User: The target is a DUF1844 domain-containing protein from Archaea: MFQDKETETFFTVVHMFQRSAMANLGLLEHPEGGLKFNFSEAKDIIDILRMLQNKTQGNLDASAEAMLKGVISELQMQFMQGPKRKKRMEEEEANMQNVRQTFENPRQAPVEDVSSEE
The starting nanobody, numbered sequentially: DVQLVESGGGLVNPGGSLRLSCAASGRTFGIFSMGWFRQAPGKEREFVVAISRDGTTLDAVSLEGRFTISRDNAKNTVYLQINSLRPEDTAVYYCASSLLLLFTSSFAAKFVDYWGQGTLVTVSS

Backbone model:
């Protein structure tokens, strides 16, 4: 339990940013639907949380300080793993599309753009 | 999205034991701390026990160590072992997941991200 109401309210804000960062790292359903990646936005959110950590230095008890540090550390780790997570998801989507196209359209008409149009 | 489904509730005799299970769906089980809460009739939902992603546990001091949580990340499942059951343990038990649960020794239900539907444990008198 947090020691006072203001600290509890502070962590309501931290939790909101934590969820938003995770949603931009492909780890939670994005408000726009589905799993999405926006590394620029995720980085900006992590920077906001680091700013809050700096501005609250000396004003959080040991438990609250450890909690904020843990939130930031986890988000930084997930940010670093984000590109690999995105690549894996894109590869899975490409495999699914390839399988579907093989069953539905075993032969595709070739796209021809021969130099005769010059 | 995560869906949590509890099972294993039922009627037990005082002094008995019960094991609850919570199966989690979704691809992101591993980013959550997991926990159990309970709600007795006419009471507020209260914290029982939680486990972090790395297996570190936190339990409510008033429960005297009778409640043990474990997790199996390969099966996306969390377990609650309840020993030495007492009539006051009668409650609906809820599985919970949170991004925030195990960064502090304090825990409030308002920070739970996903709740299960609950499973009833009744301890006969």
């Amino acid at each position: 339990m947090f020691q006072d109401k203001e600290t509890e309210t502070f962590f309501t804000v931290v939790h909101m940013f934590q969820r938003s960062a995770m949603a931009n790292l492909g780890l939670l359903e994005h408000p726009e639907g589905g799993l999405k990646f926006n590394f620029s936005e995720a980085k900006d959110i992590i920077d906001i949380l680091r700013m809050l950590q700096n501005k609250t230095q000396g004003n959080l008890d040991a438990s609250a300080e450890a909690m904020l540090k843990g939130v930031i550390s986890e988000l930084q780790m997930q940010f670093m793993q984000g590109p690999k997570r995105k690549k894996r998801m894109e590869e899975e989507e490409a495999n699914m599309q390839n399988v579907r196209q093989t069953f539905e359209n075993p032969r595709q008409a070739p796209v021809e753009d021969v130099s005769s149009e010059e | 999205d995560v869906q949590l489904v509890e099972s294993g509730g039922g009627l037990v005799n005082p002094g008995g034991s019960l094991r609850l299970s919570c199966a989690a769906s979704g691809r992101t089980f591993g980013i959550f701390s997991m926990g159990w809460f309970r709600q007795a009739p006419g009471k507020e939902r209260e914290f029982v026990v939680a486990i972090s992603r790395d297996g570190t546990t936190l339990d409510a001091v008033s429960l005297e160590g009778r409640f043990t949580i474990s997790r199996d990340n390969a099966k996306n499942t969390v377990y609650l072992q309840i020993n030495s059951l007492r009539p006051e343990d009668t409650a609906v038990y809820y599985c919970a997941s949170s991004l925030l649960l195990l960064f502090t020794s304090s825990f409030a239900a308002k920070f739970v991200d996903y709740w299960g539907q609950g499973t009833l444990v009744t301890v006969s008198s």

Model: All structures and binding effects here are predicted by a model, and none is an experimental result.

User: What does the first round, p.Thr104Pro/p.Ala109Pro in CDR3, do?

Model: Thr104 grazes target Met67, and Ala109 has no lasting contact. The pair is computed to be neutral, so the start remains the template, the best design so far. Pro104 brushes target Met1 and Pro109 stays clear. Small gains elsewhere, including binder Phe103 against target Ser63, bring no net benefit.

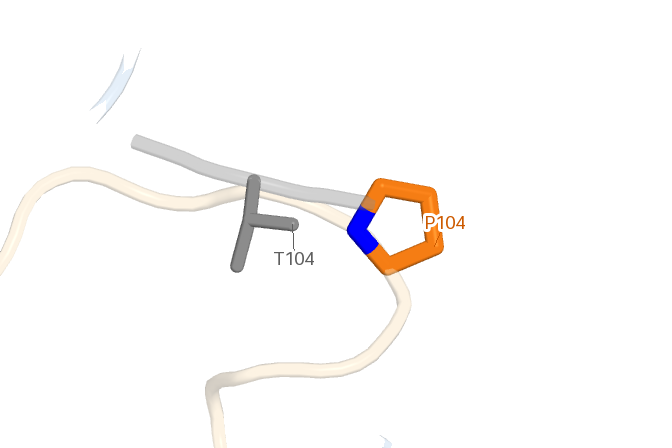
p.Thr104Pro, with the old binder overlaid on the new pose and old side chains gray, new ones orange and target residues blue, though none is close enough to draw here. In every panel, a dashed line is a polar contact in that particular model; a bond that most other predictions lack is treated as absent in the text.

User: And p.Ile31Tyr/p.Arg53Asn, in CDR1 and CDR2?

Model: Ile31 rests on target Leu27, while Arg53 forms a salt bridge with target Glu74. This round is computed to be unfavorable. Tyr31 adds target Met22 and Gln78, but the short, neutral Asn53 loses touch, and binder Phe111 leaves target Phe2. The lost charge pair may outweigh the extra packing.

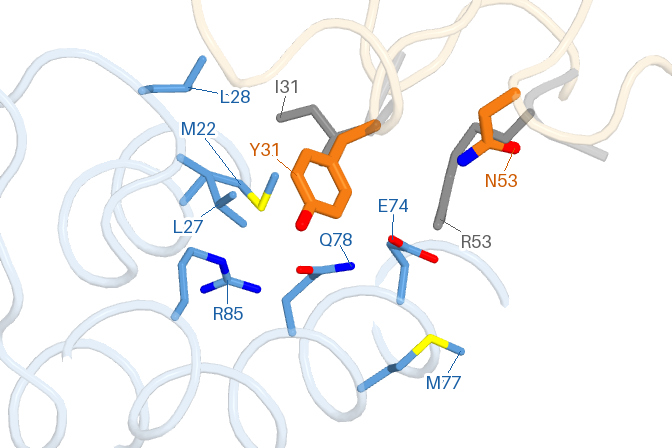
p.Ile31Tyr/p.Arg53Asn with target Met22, Leu27, Glu74 and Gln78.

User: What about p.Arg53Lys/p.Phe111Lys?

Model: Arg53 pairs with target Glu74, and Phe111 in CDR3 nestles among target Phe2, Glu8, Phe11, Thr12 and His15. The change is computed to be strongly unfavorable, with no reliable pose. Lys53 keeps its charge, so the likelier cause is Lys111, which puts a charge where a ring met a partly aromatic surface.

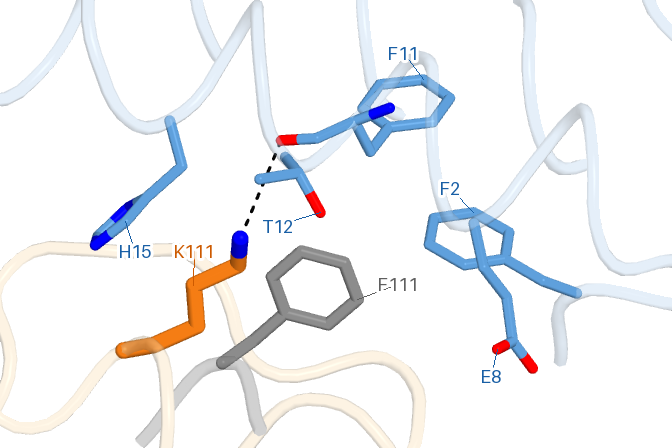
p.Phe111Lys with target Phe2, Glu8, Phe11, Thr12 and His15.

User: How does p.Phe111Met/p.Tyr114Trp fare in CDR3?

Model: Phe111 fills that same patch, and Tyr114 skims target Leu28. Together the substitutions are computed to be very unfavorable. Trp114 settles on Leu28, but Met111 keeps only target Thr12 and His15. The pose shifts, breaking binder Thr28's hydrogen bond to the target Leu27 backbone and binder Lys110's contact with target Glu8. A flexible hydrophobic chain seems a poor replacement for the flat ring.

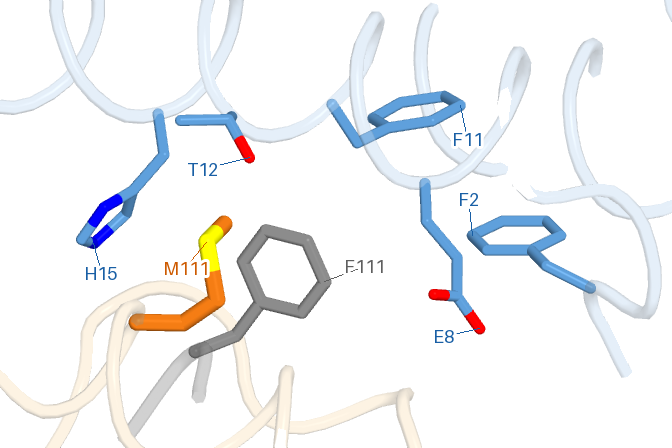
p.Phe111Met with target Phe2, Glu8, Phe11, Thr12 and His15.

User: And p.Ser106Asp/p.Phe111Ser, in the same loop?

Model: Ser106 lightly touches target Met1, while Phe111 spans the patch from target Phe2 to His15. The result is computed to be highly unfavorable, and no dependable pose emerges. Serine is probably too small and polar to cover that surface, though Asp106 may contribute.

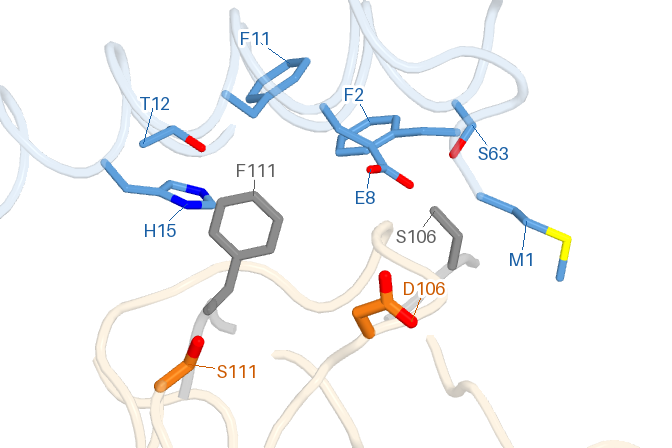
p.Ser106Asp/p.Phe111Ser with target Met1, Phe2, Phe11, His15 and Ser63.

User: What comes of p.Leu101Pro/p.Phe103Gly/p.Ser105Gly in CDR3?

Model: Leu101 and Ser105 have no stable contacts, and Phe103 lies against target Met67. The combination is computed to be favorable and becomes the template. Pro101 now sits on target Gly70 and Val71, while Gly103 grazes target Ser63 and Met67, and Gly105 grazes Met1. The glycines may let the loop bend so that proline fits where the target helix lacks a side chain, but no substitution is isolated.

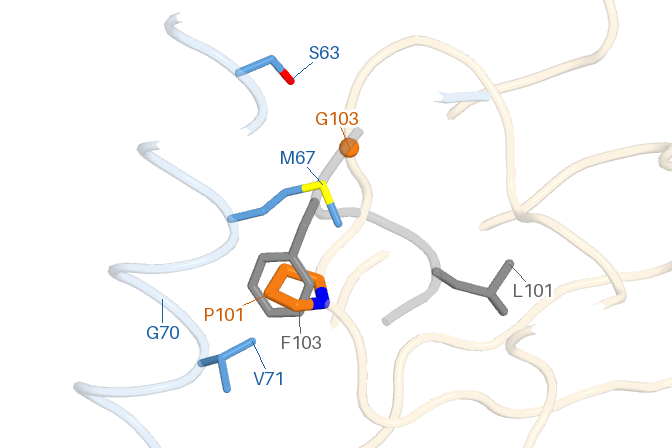
p.Leu101Pro/p.Phe103Gly with target Ser63, Met67, Gly70 and Val71, the old binder overlaid on the new pose.

User: What about p.Gly30Ser/p.Thr104Pro, in CDR1 and CDR3?

Model: Gly30 stays off the target, and Thr104 now leans on target Ser63. Computed to be favorable, this pair joins the template. Pro104 meets target Met1 and Ser63, Ser30 makes no lasting contact, and binder Ser106 loses a hydrogen bond to the Met1 backbone. Proline may steady the newly glycine-rich loop, unlike in the first round, although Ser30 could also matter.

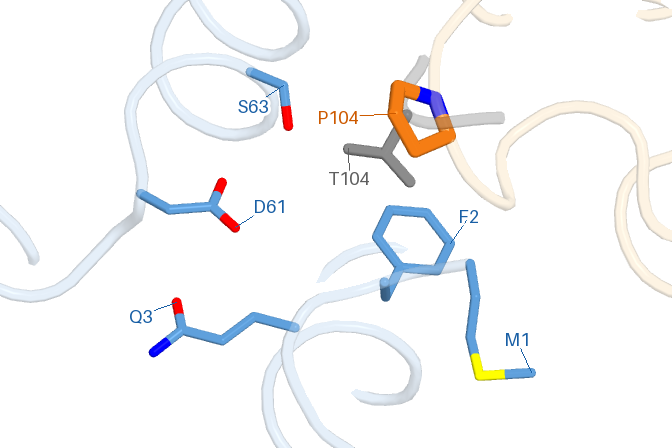
p.Thr104Pro with target Met1, Phe2, Gln3, Asp61 and Ser63.

User: And p.Ile31Trp/p.Arg53Leu/p.Pro104Thr, across all three CDRs?

Model: Here Ile31 touches target Met22, Arg53 lies along Glu74, and Pro104 meets Met1 and Ser63. The set is computed to be unfavorable. Trp31 adds target Glu74 and Gln78, Thr104 hydrogen-bonds through its backbone to Ser63, and Leu53 loses contact. Binder Lys110 gains a salt bridge to target Glu8, but binder Arg27 loses one to Glu92, and binder Thr28 and Leu99 lose packing. The bulky indole may displace its neighbors, though all three substitutions are suspects.

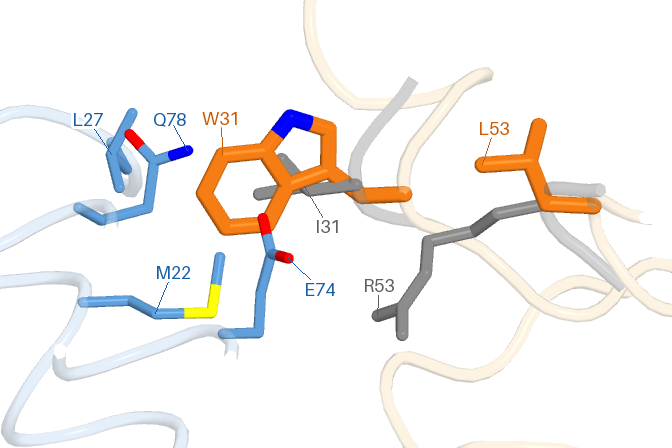
p.Ile31Trp/p.Arg53Leu with target Met22, Leu27, Glu74 and Gln78.

User: How about p.Phe111Tyr/p.Asp113Lys/p.Tyr114Leu in CDR3?

Model: Phe111 occupies its usual patch, Asp113 hydrogen-bonds to target His15 and pairs with Arg19, and Tyr114 rests on Leu28. This is computed to be severely unfavorable, leaving the pose uncertain. Lys113 would turn attraction to target Arg19 into repulsion, a plausible cause, so tyrosine at 111 cannot be judged alone.

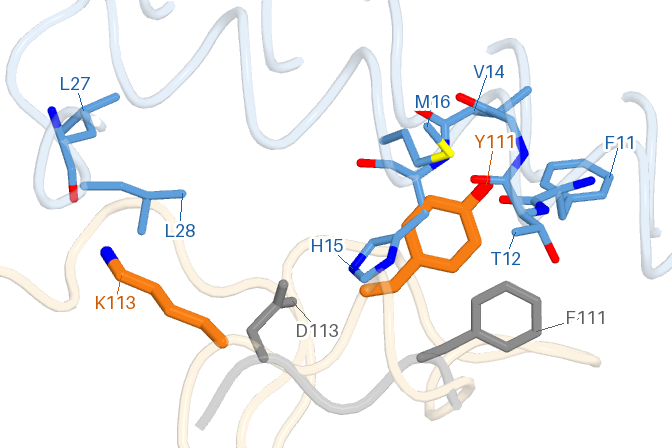
p.Phe111Tyr/p.Asp113Lys overlaid on the template's pose, with target Phe11, Thr12, His15, Met16 and Leu28.

User: What does p.Thr28Ala/p.Gly105Leu do in CDR1 and CDR3?

Model: Thr28 contacts target Leu27, and Gly105 skims target Met1 and Phe2. The outcome is computed to be unfavorable. Ala28 hardly reaches Leu27. Leu105 finds target Phe11 and Met67, but binder Phe111 loses Phe2. Despite gains at binder Arg27 and Lys110, thinner CDR1 packing or crowding near Phe111 may tip the balance.

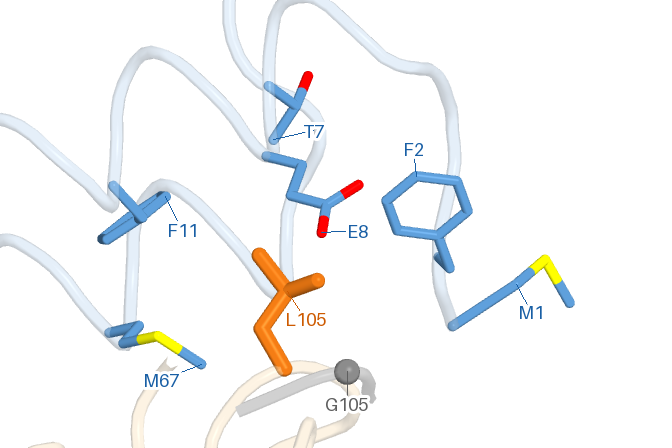
p.Gly105Leu with target Met1, Phe2, Phe11 and Met67.

User: And p.Leu99Asp/p.Leu100Val in CDR3?

Model: Leu99 lies against target Gln18, Arg19 and Met22, with a backbone hydrogen bond to Gln18, and Leu100 covers His15. These substitutions are computed to be strongly unfavorable, without a trustworthy pose. Even with target Arg19 nearby, aspartate would probably be costly to bury there, and valine shortens the neighboring side chain.

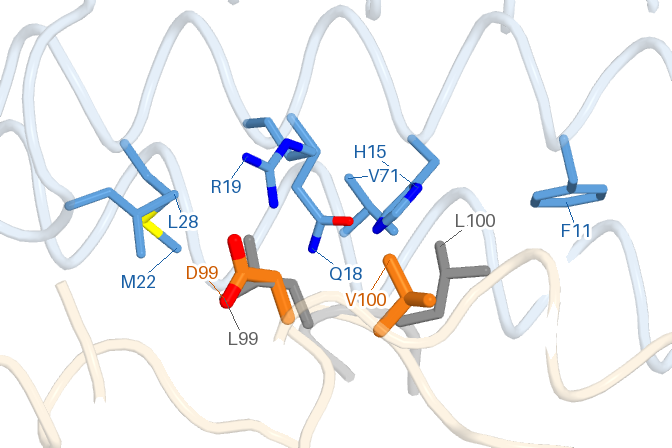
p.Leu99Asp/p.Leu100Val overlaid on the template's pose, with target His15, Gln18, Arg19 and Met22.

User: What about p.Leu99Ile/p.Pro101Tyr, in the same stretch?

Model: Leu99 holds target Gln18, Arg19 and Met22, while Pro101 sits on Met67, Gly70 and Val71. The pair is computed to be unfavorable. Ile99 keeps the backbone bond but trades Met22 for His15 and Leu28, and Tyr101 misses Val71. Binder Ile31 also moves from target Met22 to Leu27. Shape seems to matter here as well as hydrophobicity.

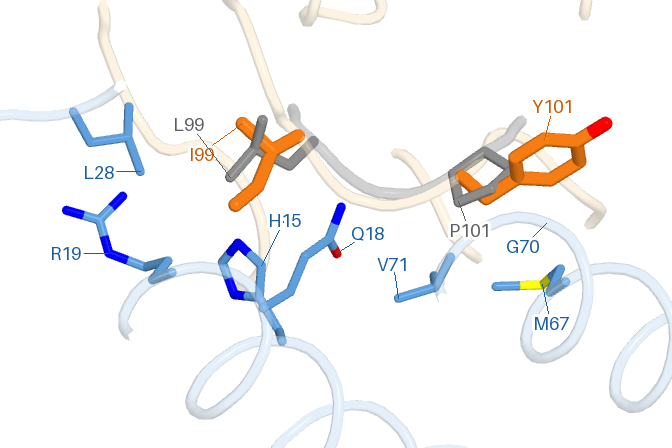
p.Leu99Ile/p.Pro101Tyr with target His15, Gln18, Arg19, Met67, Gly70 and Val71.

User: How does p.Thr56Arg/p.Ser98Thr fare, in CDR2 and CDR3?

Model: Neither old residue keeps contact with the target. The round is computed to be favorable, and both substitutions enter the template. Arg56 stays clear, Thr98 just brushes target His15, and binder Tyr114 eases off target Leu28. These contacts do not explain the gain.

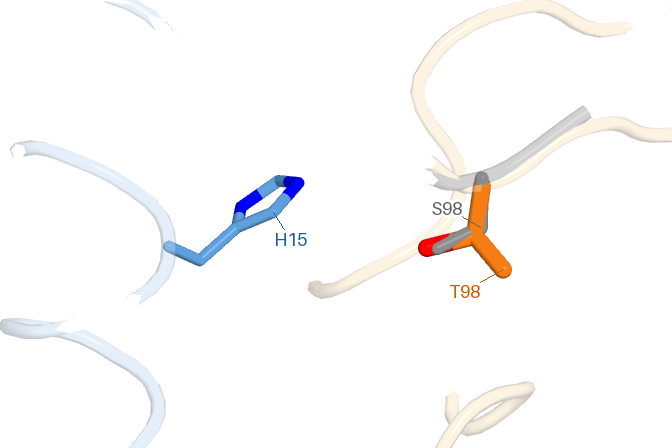
p.Ser98Thr with target His15.

User: And p.Arg27Asn/p.Leu99Glu, in CDR1 and CDR3?

Model: Arg27 forms a salt bridge with target Glu92, and Leu99 engages Gln18, Arg19 and Met22. The exchange is computed to be very unfavorable, and the binder cannot be placed reliably. An acid at 99 again seems ill suited to this packed site, though losing Arg27's charge may add to the cost.

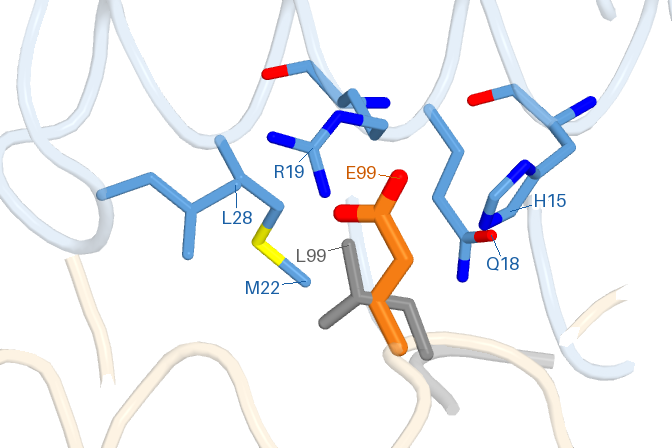
p.Leu99Glu overlaid on the template's pose, with target Gln18, Arg19 and Met22.

User: What of p.Phe32Leu/p.Arg53Lys/p.Leu100Met, one in each CDR?

Model: Phe32 grazes target Leu28, Arg53 lies along Glu74, and Leu100 covers His15. Together they are computed to be highly unfavorable. Leu32 loses contact, although Lys53 pairs with Glu74 and Met100 adds target Phe11. Binder Leu99 slips off target Arg19, and binder Lys110 nears the like-charged target Lys5. A disturbed CDR3 fit is possible, but the contacts hardly explain so large a drop.

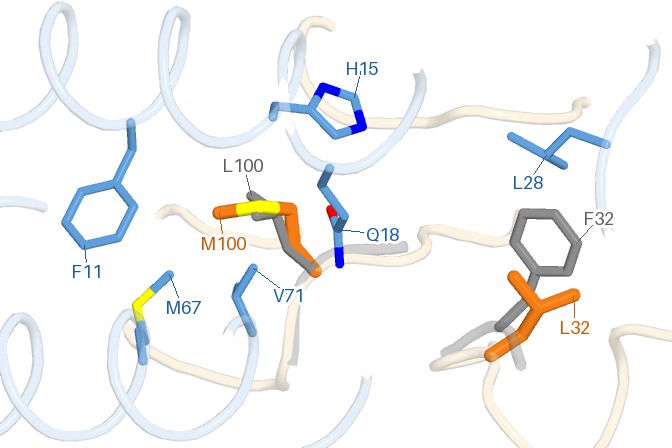
p.Phe32Leu/p.Leu100Met with target Phe11, His15 and Leu28.

User: And p.Leu100Thr/p.Tyr114Arg in CDR3?

Model: Leu100 rests on target His15, and Tyr114 only skims Leu28. This pair is computed to be severely unfavorable, with no convincing pose. Threonine is shorter and more polar than leucine and may cover His15 poorly, while Arg114 could bring positive charge toward target Arg19.

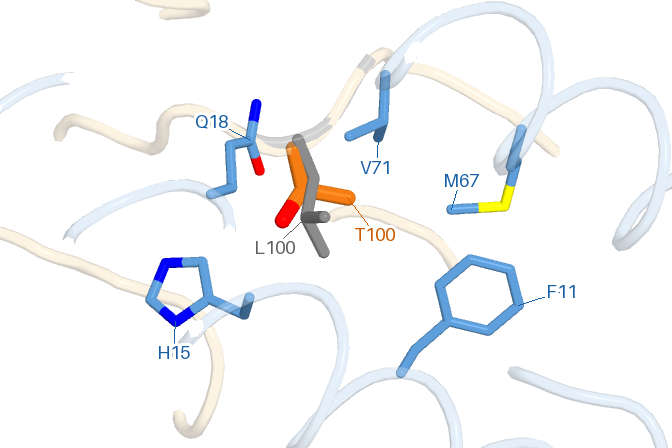
p.Leu100Thr with target Phe11, His15, Gln18, Met67 and Val71.

User: What does p.Arg27Tyr/p.Leu100Pro/p.Lys110Arg do in CDR1 and CDR3?

Model: Arg27 pairs with target Glu92, Leu100 covers His15, and Lys110 touches Glu8. The trio is computed to be strongly unfavorable. Arg110 gains a salt bridge to Glu8, but Tyr27 loses contact. Pro100 moves to target Met22 and Glu74 and takes over the backbone bond to Gln18 from binder Leu99, while binder Ile31 and Arg53 lose their contacts. The loop appears to slip out of register.

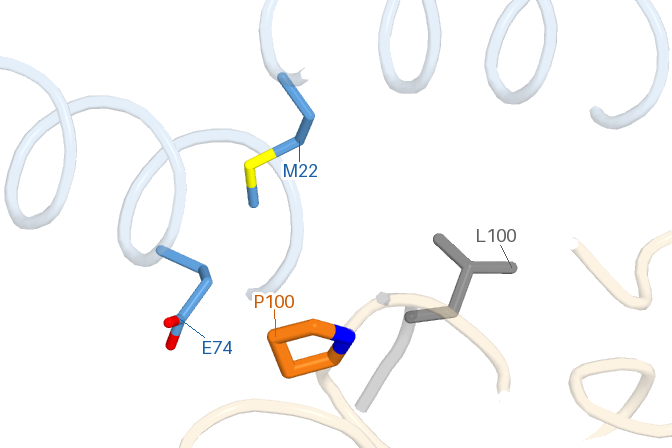
p.Leu100Pro with target Met22 and Glu74, the old binder overlaid on the new pose.

User: Which design is best overall, and what does this target want?

Model: The best carries p.Gly30Ser/p.Thr56Arg/p.Ser98Thr/p.Leu101Pro/p.Phe103Gly/p.Thr104Pro/p.Ser105Gly and is computed to be far more favorable than the start, with a confidently predicted interface.

Its sequence is: DVQLVESGGGLVNPGGSLRLSCAASGRTFSIFSMGWFRQAPGKEREFVVAISRDGRTLDAVSLEGRFTISRDNAKNTVYLQINSLRPEDTAVYYCASTLLPLGPGSFAAKFVDYWGQGTLVTVSS

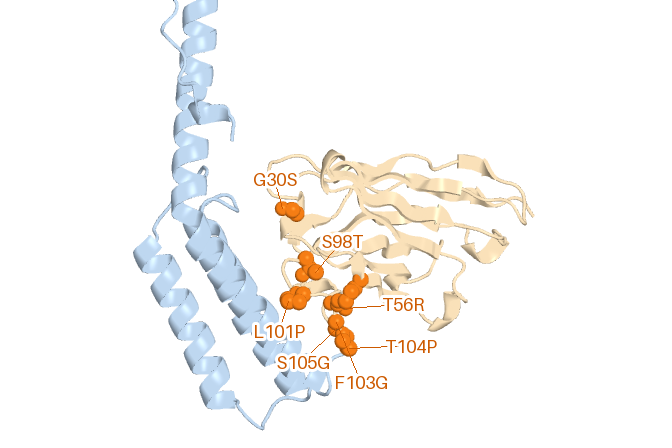
The final complex, with the target pale blue, the binder pale orange and side chains that differ from the start as orange spheres.

The predictions favor an interface carried by CDR3. It has phenylalanine at 111 against target Phe2, Glu8, Phe11, Thr12 and His15, leucine at 99 against Gln18, Arg19 and Met22, leucine at 100 on His15, and aspartate at 113 pairing with His15 and Arg19. Compact prolines at 101 and 104, with glycines at 103 and 105, suit the target surface from Ser63 to Val71. At the edges, the favored binder keeps Thr28 on target Leu27, Ile31 on Met22, and arginines at 27 and 53 facing Glu92 and Glu74.

The predictions argue against replacing binder Phe111 or Leu100, placing acids at 99 or a positive charge at 113, and adding bulk at 31, 101 or 105. Because substitutions always come in groups, each single-position preference remains an inference.